# Editing a minibinder against a DUF4440 protein

A methionine on a loop of the target, a DUF4440 domain-containing protein from Myxococcaceae, lies where side chains from two helices of a 68-residue minibinder meet. Beside it runs a hydrophobic patch bordered by acidic residues. Every structure and binding outcome here comes from computation, not from experiment.

Target sequence: MTTSSADDVNTLTKLEGDVMRAIQTKDLATLKALTSEDFIYRGADGAEMNRETFVTGVNEIPGHITSIEADGMKTHVFGDTGIMAGIQRSRLRMTDGSEASDAVYFTDVWQRRDGKWLMVFAHSSPVPPTDAVPQPQ

Starting binder: SAKAALRRLIRRFAWFEPIAKIYQQRVDAGNLGAVVNPDTPEGQFARRQMRKHLTPEEYEEVVAEARR

Computed backbone of the complex, before any changes:
């Protein structure tokens, strides 16, 4: 019995989480294992990185990523291709205690190669400027 | 100007947005010394990016302004 689209959606959802955890912990071996050799990342400013540059960039992040999560993920699977889109929210603390958080839209393309899902393309874009409605605590 | 050069440069860090946000806050506050402090990991990172993306003249302008 071949893998169903629902199984693939669940697998890709887990793998997106694994990538975010690997970024957070600077687990470079996992990042390399989950990205293809021809991986391309394109950032919000049009900056483009290959796998080597992306992995190096994660390793060079100054400070600590205190959280990184995805919201509102949407998934489309077409045979051996999966498209994952959502909002990545993250928080960073520098060694001097300064902190920032941000959100970006992402669209990631996964491809099954030799029975394994690999991220082959990642594109981030800015979340439109909105005044976040303050939430009561 | 040094602030303008740093603002352009910081957008190239934007692949991980909280980094860019912290550096932009420091530039907006006029705290260029913290941005390029060679004794901190954050300043060492900024200096590596400056060497990659700024001319030597722009690099020295930023460092000189940060000391004022």
């Amino acid at each position: 019995m071949t893998t169903s689209s629902a199984d693939d959606v669940n697998t890709l959802t887990k793998l997106e989480g694994d990538v975010m955890r690997a970024i957070q912990t600077k687990d470079l071996a996992t990042l390399k294992a989950l990205t293809s050799e021809d991986f391309i990342y394109r950032g919000a400013d049009g900056a483009e990185m290959n796998r080597e540059t992306f992995v190096t960039g994660v390793n060079e992040i100054p400070g600590h990523i205190t959280s990184i999560e995805a919201d509102g993920m949407k998934t489309h699977v077409f045979g051996d291709t999966g498209i994952m889109a959502g909002i990545q929210r993250s928080r960073l603390r520098m060694t001097d205690g300064s902190e920032a958080s941000d959100a970006v839209y992402f669209t990631d393309v996964w491809q099954r190669r030799d029975g394994k899902w690999l991220m082959v393309f990642a594109h981030s874009s800015p979340v439109p400027p909105t005044d976040a409605v303050p939430q009561p605590q | 100007s040094a602030k303008a050069a740093l603002r352009r440069l910081i957008r190239r860090f934007a692949w991980f947005e909280p980094i860019a946000k912290i550096y932009q806050q420091r530039v907006d506050a006029g705290n260029l010394g913290a941005v390029v402090n060679p004794d901190t990991p954050e300043g060492q990172f900024a200096r590596r990016q400056m060497r990659k993306h700024l001319t030597p003249e722009e690099y020295e302008e930023v460092v000189a302004e940060a000391r004022r």

Each design edits the incumbent, the best binder so far, and its edits carry forward only if it takes the incumbent's place.

1. In binder helix 2, Ile22 rests on target Met94, Glu99 and Ala100, and Tyr23 on target Met94. True or false: changing isoleucine 22 to leucine and tyrosine 23 to isoleucine leaves predicted binding about equal? Result: False; predicted binding is worse. No reliable bound arrangement emerges, so contacts cannot explain the loss.

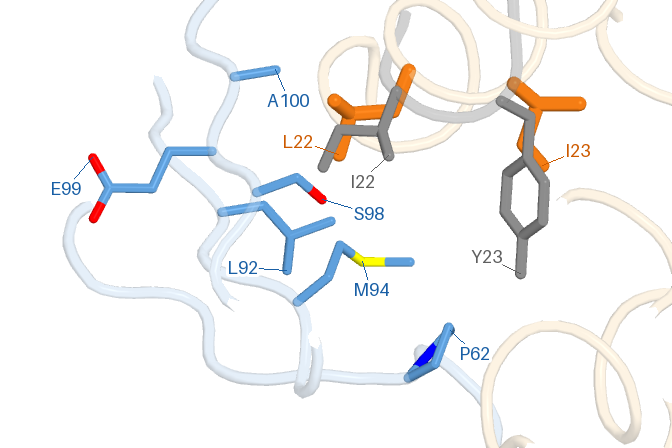
Isoleucine 22 to leucine and tyrosine 23 to isoleucine near target Met94 and Ala100, with old side chains gray, new ones orange and target residues blue. These views use one predicted model apiece and draw its polar contacts as dashes; only those that persist from model to model count as bonds in the text.

2. In binder helix 4, Glu42 touches target Met94 and hydrogen-bonds to Thr95, near the like-charged Asp96; binder Arg48 has no lasting contact. Weaker or stronger with glutamate 42 to isoleucine and arginine 48 to histidine? Result: Weaker, by prediction. The binder cannot be placed with confidence, and neither edit can be singled out.

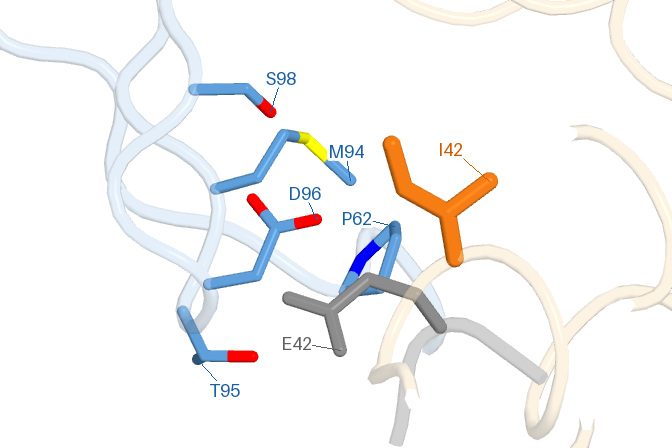
Glutamate 42 to isoleucine near target Met94, Thr95 and Asp96.

3. Binder Glu17, in helix 2, lies against target Val104 and the similarly negative Asp102. Would you expect glutamate 17 to arginine to destabilise the complex? Result: No, the modelled complex is stabilised, and this becomes the incumbent. Arg17 forms salt bridges with target Asp45 and Asp102, probably turning repulsion into attraction. Binder Pro41 also meets target Thr95.

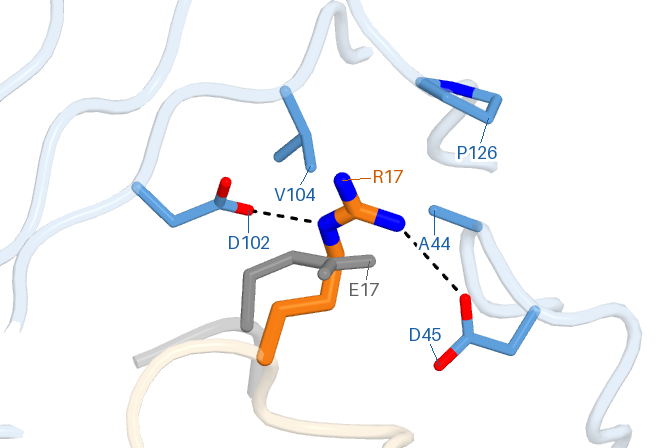
Glutamate 17 to arginine near target Asp45, Asp102 and Val104.

4. Binder Glu42 still touches target Met94 and hydrogen-bonds to Thr95. Can you change glutamate 42 to valine without losing predicted binding? Result: No, binding is expected to drop. Valine keeps the methionine contact, but its side chain cannot hydrogen-bond, suggesting that this loop edge prefers a polar neighbour.

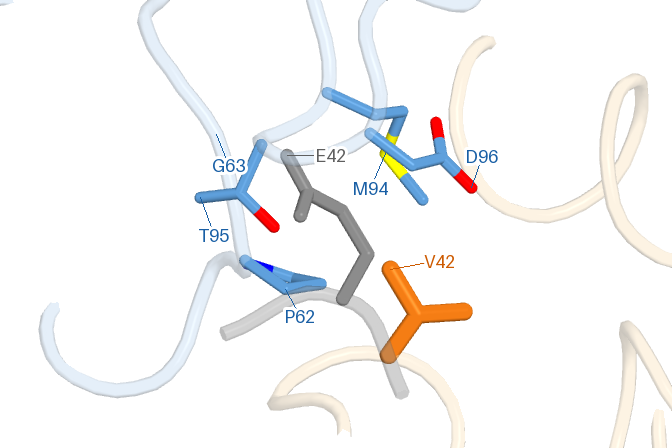
Glutamate 42 to valine near target Met94 and Thr95.

5. Binder Arg17 bridges target Asp45 and Asp102, Glu42 meets target Met94 and Thr95, and Ala46 in helix 4 has no stable contact. Do arginine 17 to glycine, glutamate 42 to aspartate and alanine 46 to methionine make the binder stick better? Result: No, predicted binding stays roughly level, and the incumbent remains. Gly17 loses the bridges, Asp42 keeps the glutamate's partners, and Met46 adds no contact. Another edit may offset the lost bridges, but the contacts do not show how.

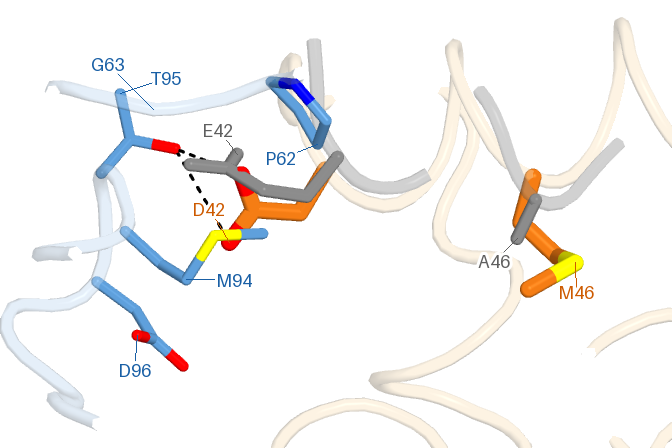
Glutamate 42 to aspartate and alanine 46 to methionine, with target Pro62, Met94 and Thr95.

6. Binder Ile19, in helix 2, sits against target Ile61, Pro62 and Leu92, while Glu42 meets target Met94 and Thr95. Do isoleucine 19 to leucine and glutamate 42 to aspartate weaken or strengthen the grip? Result: They greatly strengthen the predicted grip, and both carry forward. Leu19 trades target Ile61 for Met94, Asp42 stays on target Met94 without the Thr95 hydrogen bond, and binder Gln49 gains one to target Glu60. Leucine's different branching may fit the patch better, though neither edit is tested alone.

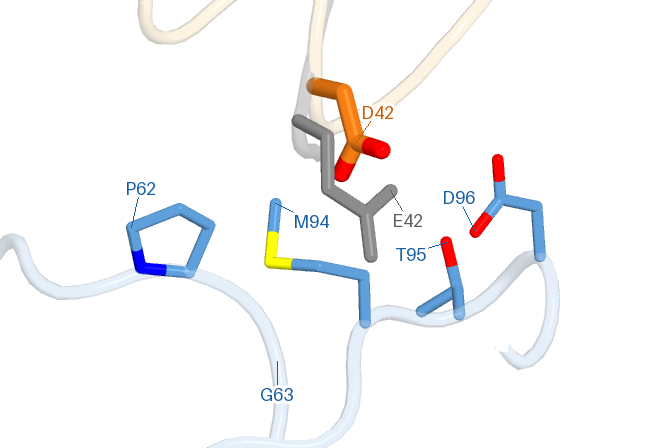
Glutamate 42 to aspartate near target Met94, Thr95 and Asp96.

7. Binder Trp15, on a loop, nestles among target Tyr41, Met49, Phe54, Gly57, Val58 and Ile61. Binder Tyr23 touches target Met94, and Lys52 in helix 4 pairs with target Glu60. True or false: tryptophan 15 to glutamine, tyrosine 23 to methionine and lysine 52 to arginine leave predicted binding about equal? Result: False; predicted binding is far worse. Gln15 hydrogen-bonds to the target Phe54 backbone but loses Val58 and Ile61. Binder Met23 only grazes its partner, while Arg52 keeps the salt bridge. Removing aromatic rings from hydrophobic surfaces is the likely cost.

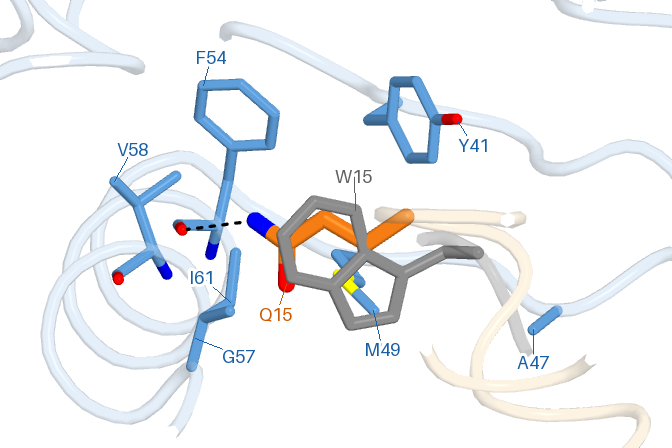
Tryptophan 15 to glutamine near target Phe54, Val58 and Ile61.

8. Binder loop residue Phe16 covers target Ile61, Ile65, Ser90 and Leu92. Binder Arg17 pairs with target Asp102, and Pro41 in helix 4 brushes target Thr95. Weaker or stronger with phenylalanine 16 to valine, arginine 17 to histidine and proline 41 to serine? Result: Much weaker, by prediction. Val16 reaches only target Ile61, and His17 touches target Asp102 and Val104 without a salt bridge. These losses probably outweigh Ser41's new hydrogen bond to target Thr95.

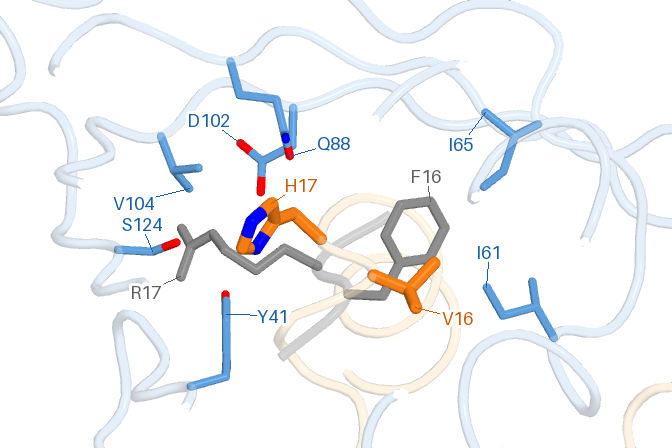
Phenylalanine 16 to valine and arginine 17 to histidine near target Ile61, Ile65 and Asp102.

9. Binder Trp15 spans the target patch from Tyr41 to Ile61, and binder Asp42 touches target Met94. Would you expect tryptophan 15 to leucine and aspartate 42 to leucine to destabilise the complex? Result: Yes, the modelled complex is greatly destabilised. Leu15 misses target Ile61, and although Leu42 keeps target Met94, binder Leu19 and Tyr23 lose it. Hydrophobicity alone seems insufficient without the matching shape.

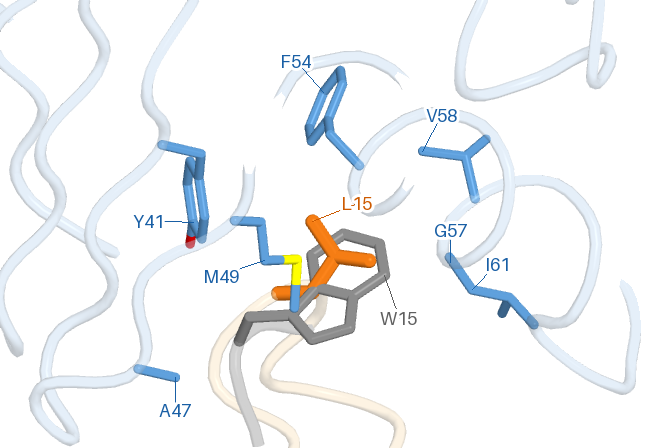
Tryptophan 15 to leucine near target Tyr41, Phe54 and Ile61.

10. Binder Arg12 in helix 1, Gln25 in helix 2 and Asn37 on a loop all lack lasting target contacts. Can you change arginine 12 to histidine, glutamine 25 to arginine and asparagine 37 to aspartate without losing predicted binding? Result: Yes, binding is expected to improve, and all three enter the incumbent. Only Arg25 gains a contact, a hydrogen bond to the target Glu99 backbone. Its longer reach may help, though the other edits could contribute indirectly.

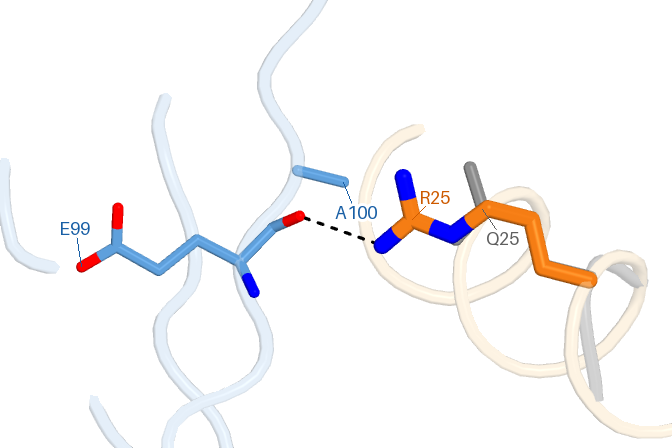
Glutamine 25 to arginine near target Glu99 and Ala100.

11. Binder Leu19 lies on target Pro62, Leu92 and Met94, and Phe45 in helix 4 on target Glu60 and Pro62. Do leucine 19 to threonine and phenylalanine 45 to valine make the binder stick better? Result: No, they make predicted binding far worse. Thr19 retains only target Pro62, and Val45 only target Glu60. The smaller side chains probably leave hydrophobic surface uncovered.

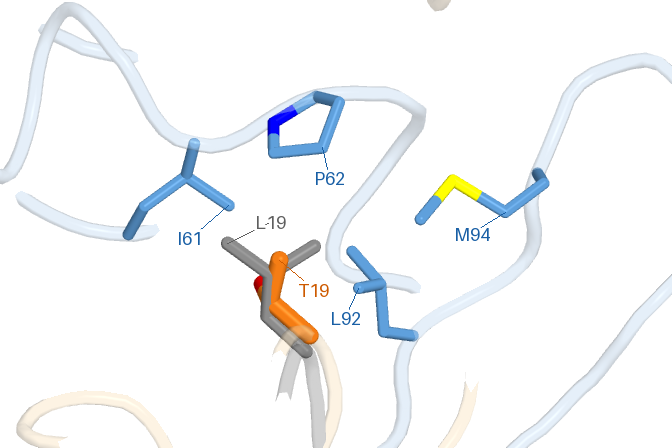
Leucine 19 to threonine near target Pro62, Leu92 and Met94.

12. Binder Asp42 now touches target Met94 and hydrogen-bonds to Thr95, close to Asp96; binder Phe45 rests on target Glu60 and Pro62. Do aspartate 42 to arginine and phenylalanine 45 to tryptophan weaken or strengthen the grip? Result: They sharply weaken the predicted grip. Arg42 merely skims target Asp96, forming no salt bridge. Trp45 hydrogen-bonds to the target Glu60 backbone, but binder Gln49 loses its bond to that residue. The added bulk may fit poorly.

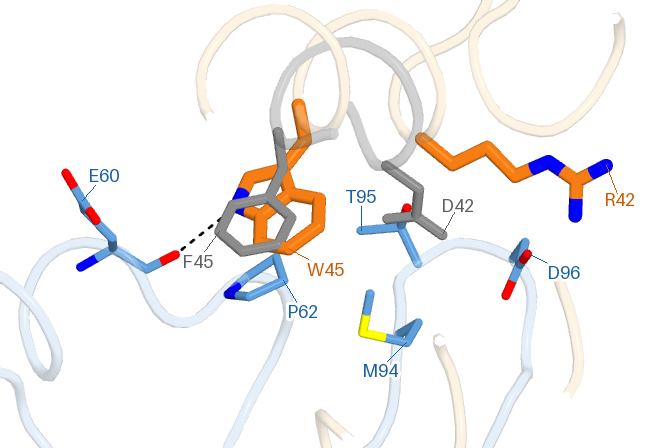
Aspartate 42 to arginine and phenylalanine 45 to tryptophan near target Glu60, Pro62 and Asp96.

13. Binder Arg17 pairs with target Asp102, and its helix neighbour Pro18 sits on target strand residues Ser90, Ala100, Ser101 and Asp102. True or false: arginine 17 to valine and proline 18 to asparagine leave predicted binding about equal? Result: False; predicted binding is far worse. Asn18 hydrogen-bonds to target Ser90 and the Asp102 backbone, but this apparently cannot repay losing the salt bridge, proline's rigidity, or both.

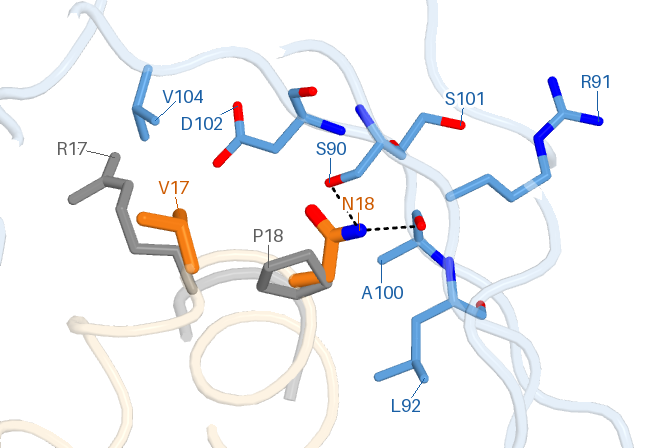
Arginine 17 to valine and proline 18 to asparagine near target Ser90 and Asp102.

14. Binder Lys52 forms a salt bridge with target Glu60. Weaker or stronger with lysine 52 to arginine? Result: Neither; predicted binding is about the same, and lysine stays. Arginine keeps the bridge, so either positive side chain seems adequate. This suggests that design 7 suffers from its other edits.

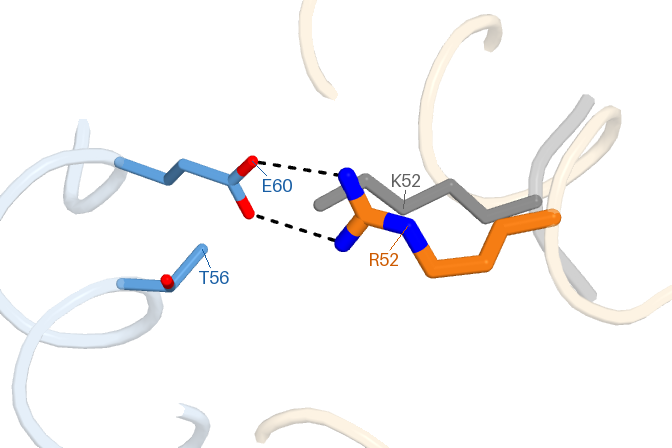
Lysine 52 to arginine near target Thr56 and Glu60.

15. Binder loop residue Ala14 touches target Asp45, and Ile22 lies among target Leu92, Met94, Glu99 and Ala100. Would you expect alanine 14 to leucine and isoleucine 22 to lysine to destabilise the complex? Result: Yes, the modelled complex is much less stable. Leu14 has no lasting contact, while Lys22 pairs with target Asp96 but keeps only Met94 of the former partners. The salt bridge probably cannot replace the lost packing.

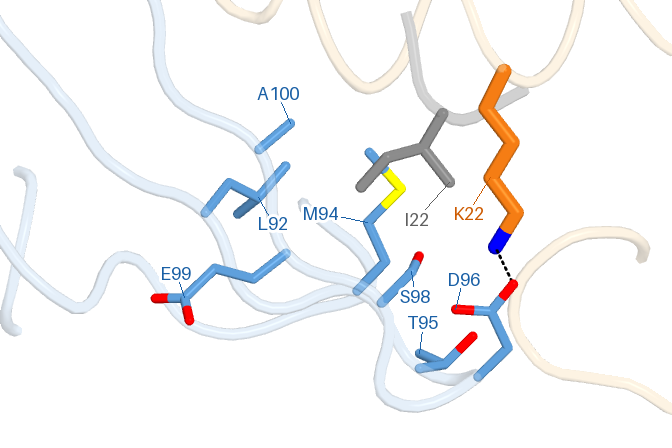
Isoleucine 22 to lysine near target Leu92, Met94 and Asp96.

16. Binder His12 has no stable contact, Arg17 pairs with target Asp102, and Asp42 meets target Met94 and Thr95. Can you change histidine 12 to arginine, arginine 17 to glutamate and aspartate 42 to glutamate without losing predicted binding? Result: No, binding is expected to drop steeply. Glu42 adds a hydrogen bond to the target Thr95 backbone, but Glu17 faces the negative target Asp102, and binder Leu19 loses target Met94. Renewed repulsion would agree with design 3, though its share is not isolated.

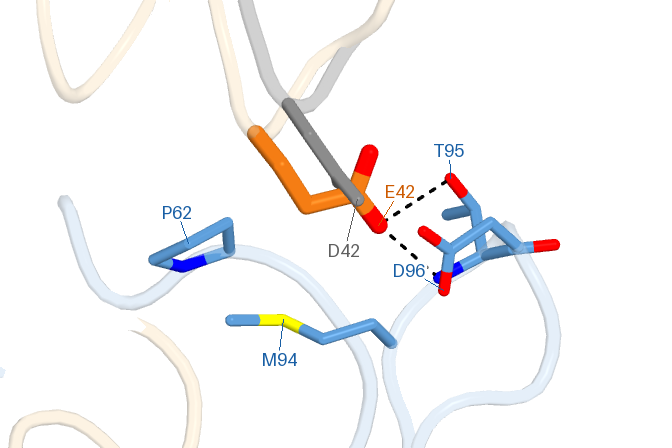
Aspartate 42 to glutamate near target Met94, Thr95 and Asp96.

The best overall is design 10, predicted to bind far better than the start. It carries His12, Arg17, Leu19, Arg25, Asp37 and Asp42.

Final binder: SAKAALRRLIRHFAWFRPLAKIYQRRVDAGNLGAVVDPDTPDGQFARRQMRKHLTPEEYEEVVAEARR

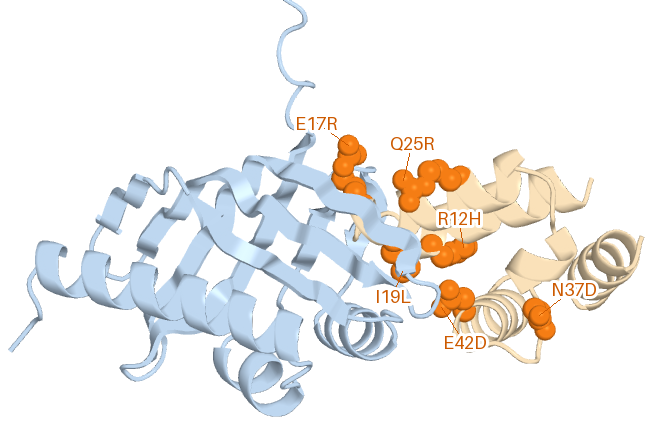
The whole final complex, with the target pale blue, the binder pale orange and side chains that differ from the start as orange spheres.

The predictions favor a closely fitted hydrophobic centre on the binder: large aromatics at 15 and 16, proline at 18, and Leu19, Ile22, Tyr23 and Phe45 over the target's Pro62, Leu92 and Met94. Most of this evidence comes from combined edits, so individual contributions remain uncertain.

Around that centre, they favor positive binder side chains: Arg17 by target Asp102, lysine or arginine at 52 by target Glu60, and possibly Arg25 by the target Glu99 backbone. Binder position 42 is the exception, where a short, polar aspartate appears to suit despite the nearby target Asp96. The predictions argue against an acid at 17, hydrophobic or bulky replacements at 42, and shrinking the central side chains or trading their packing for a hydrogen bond or salt bridge.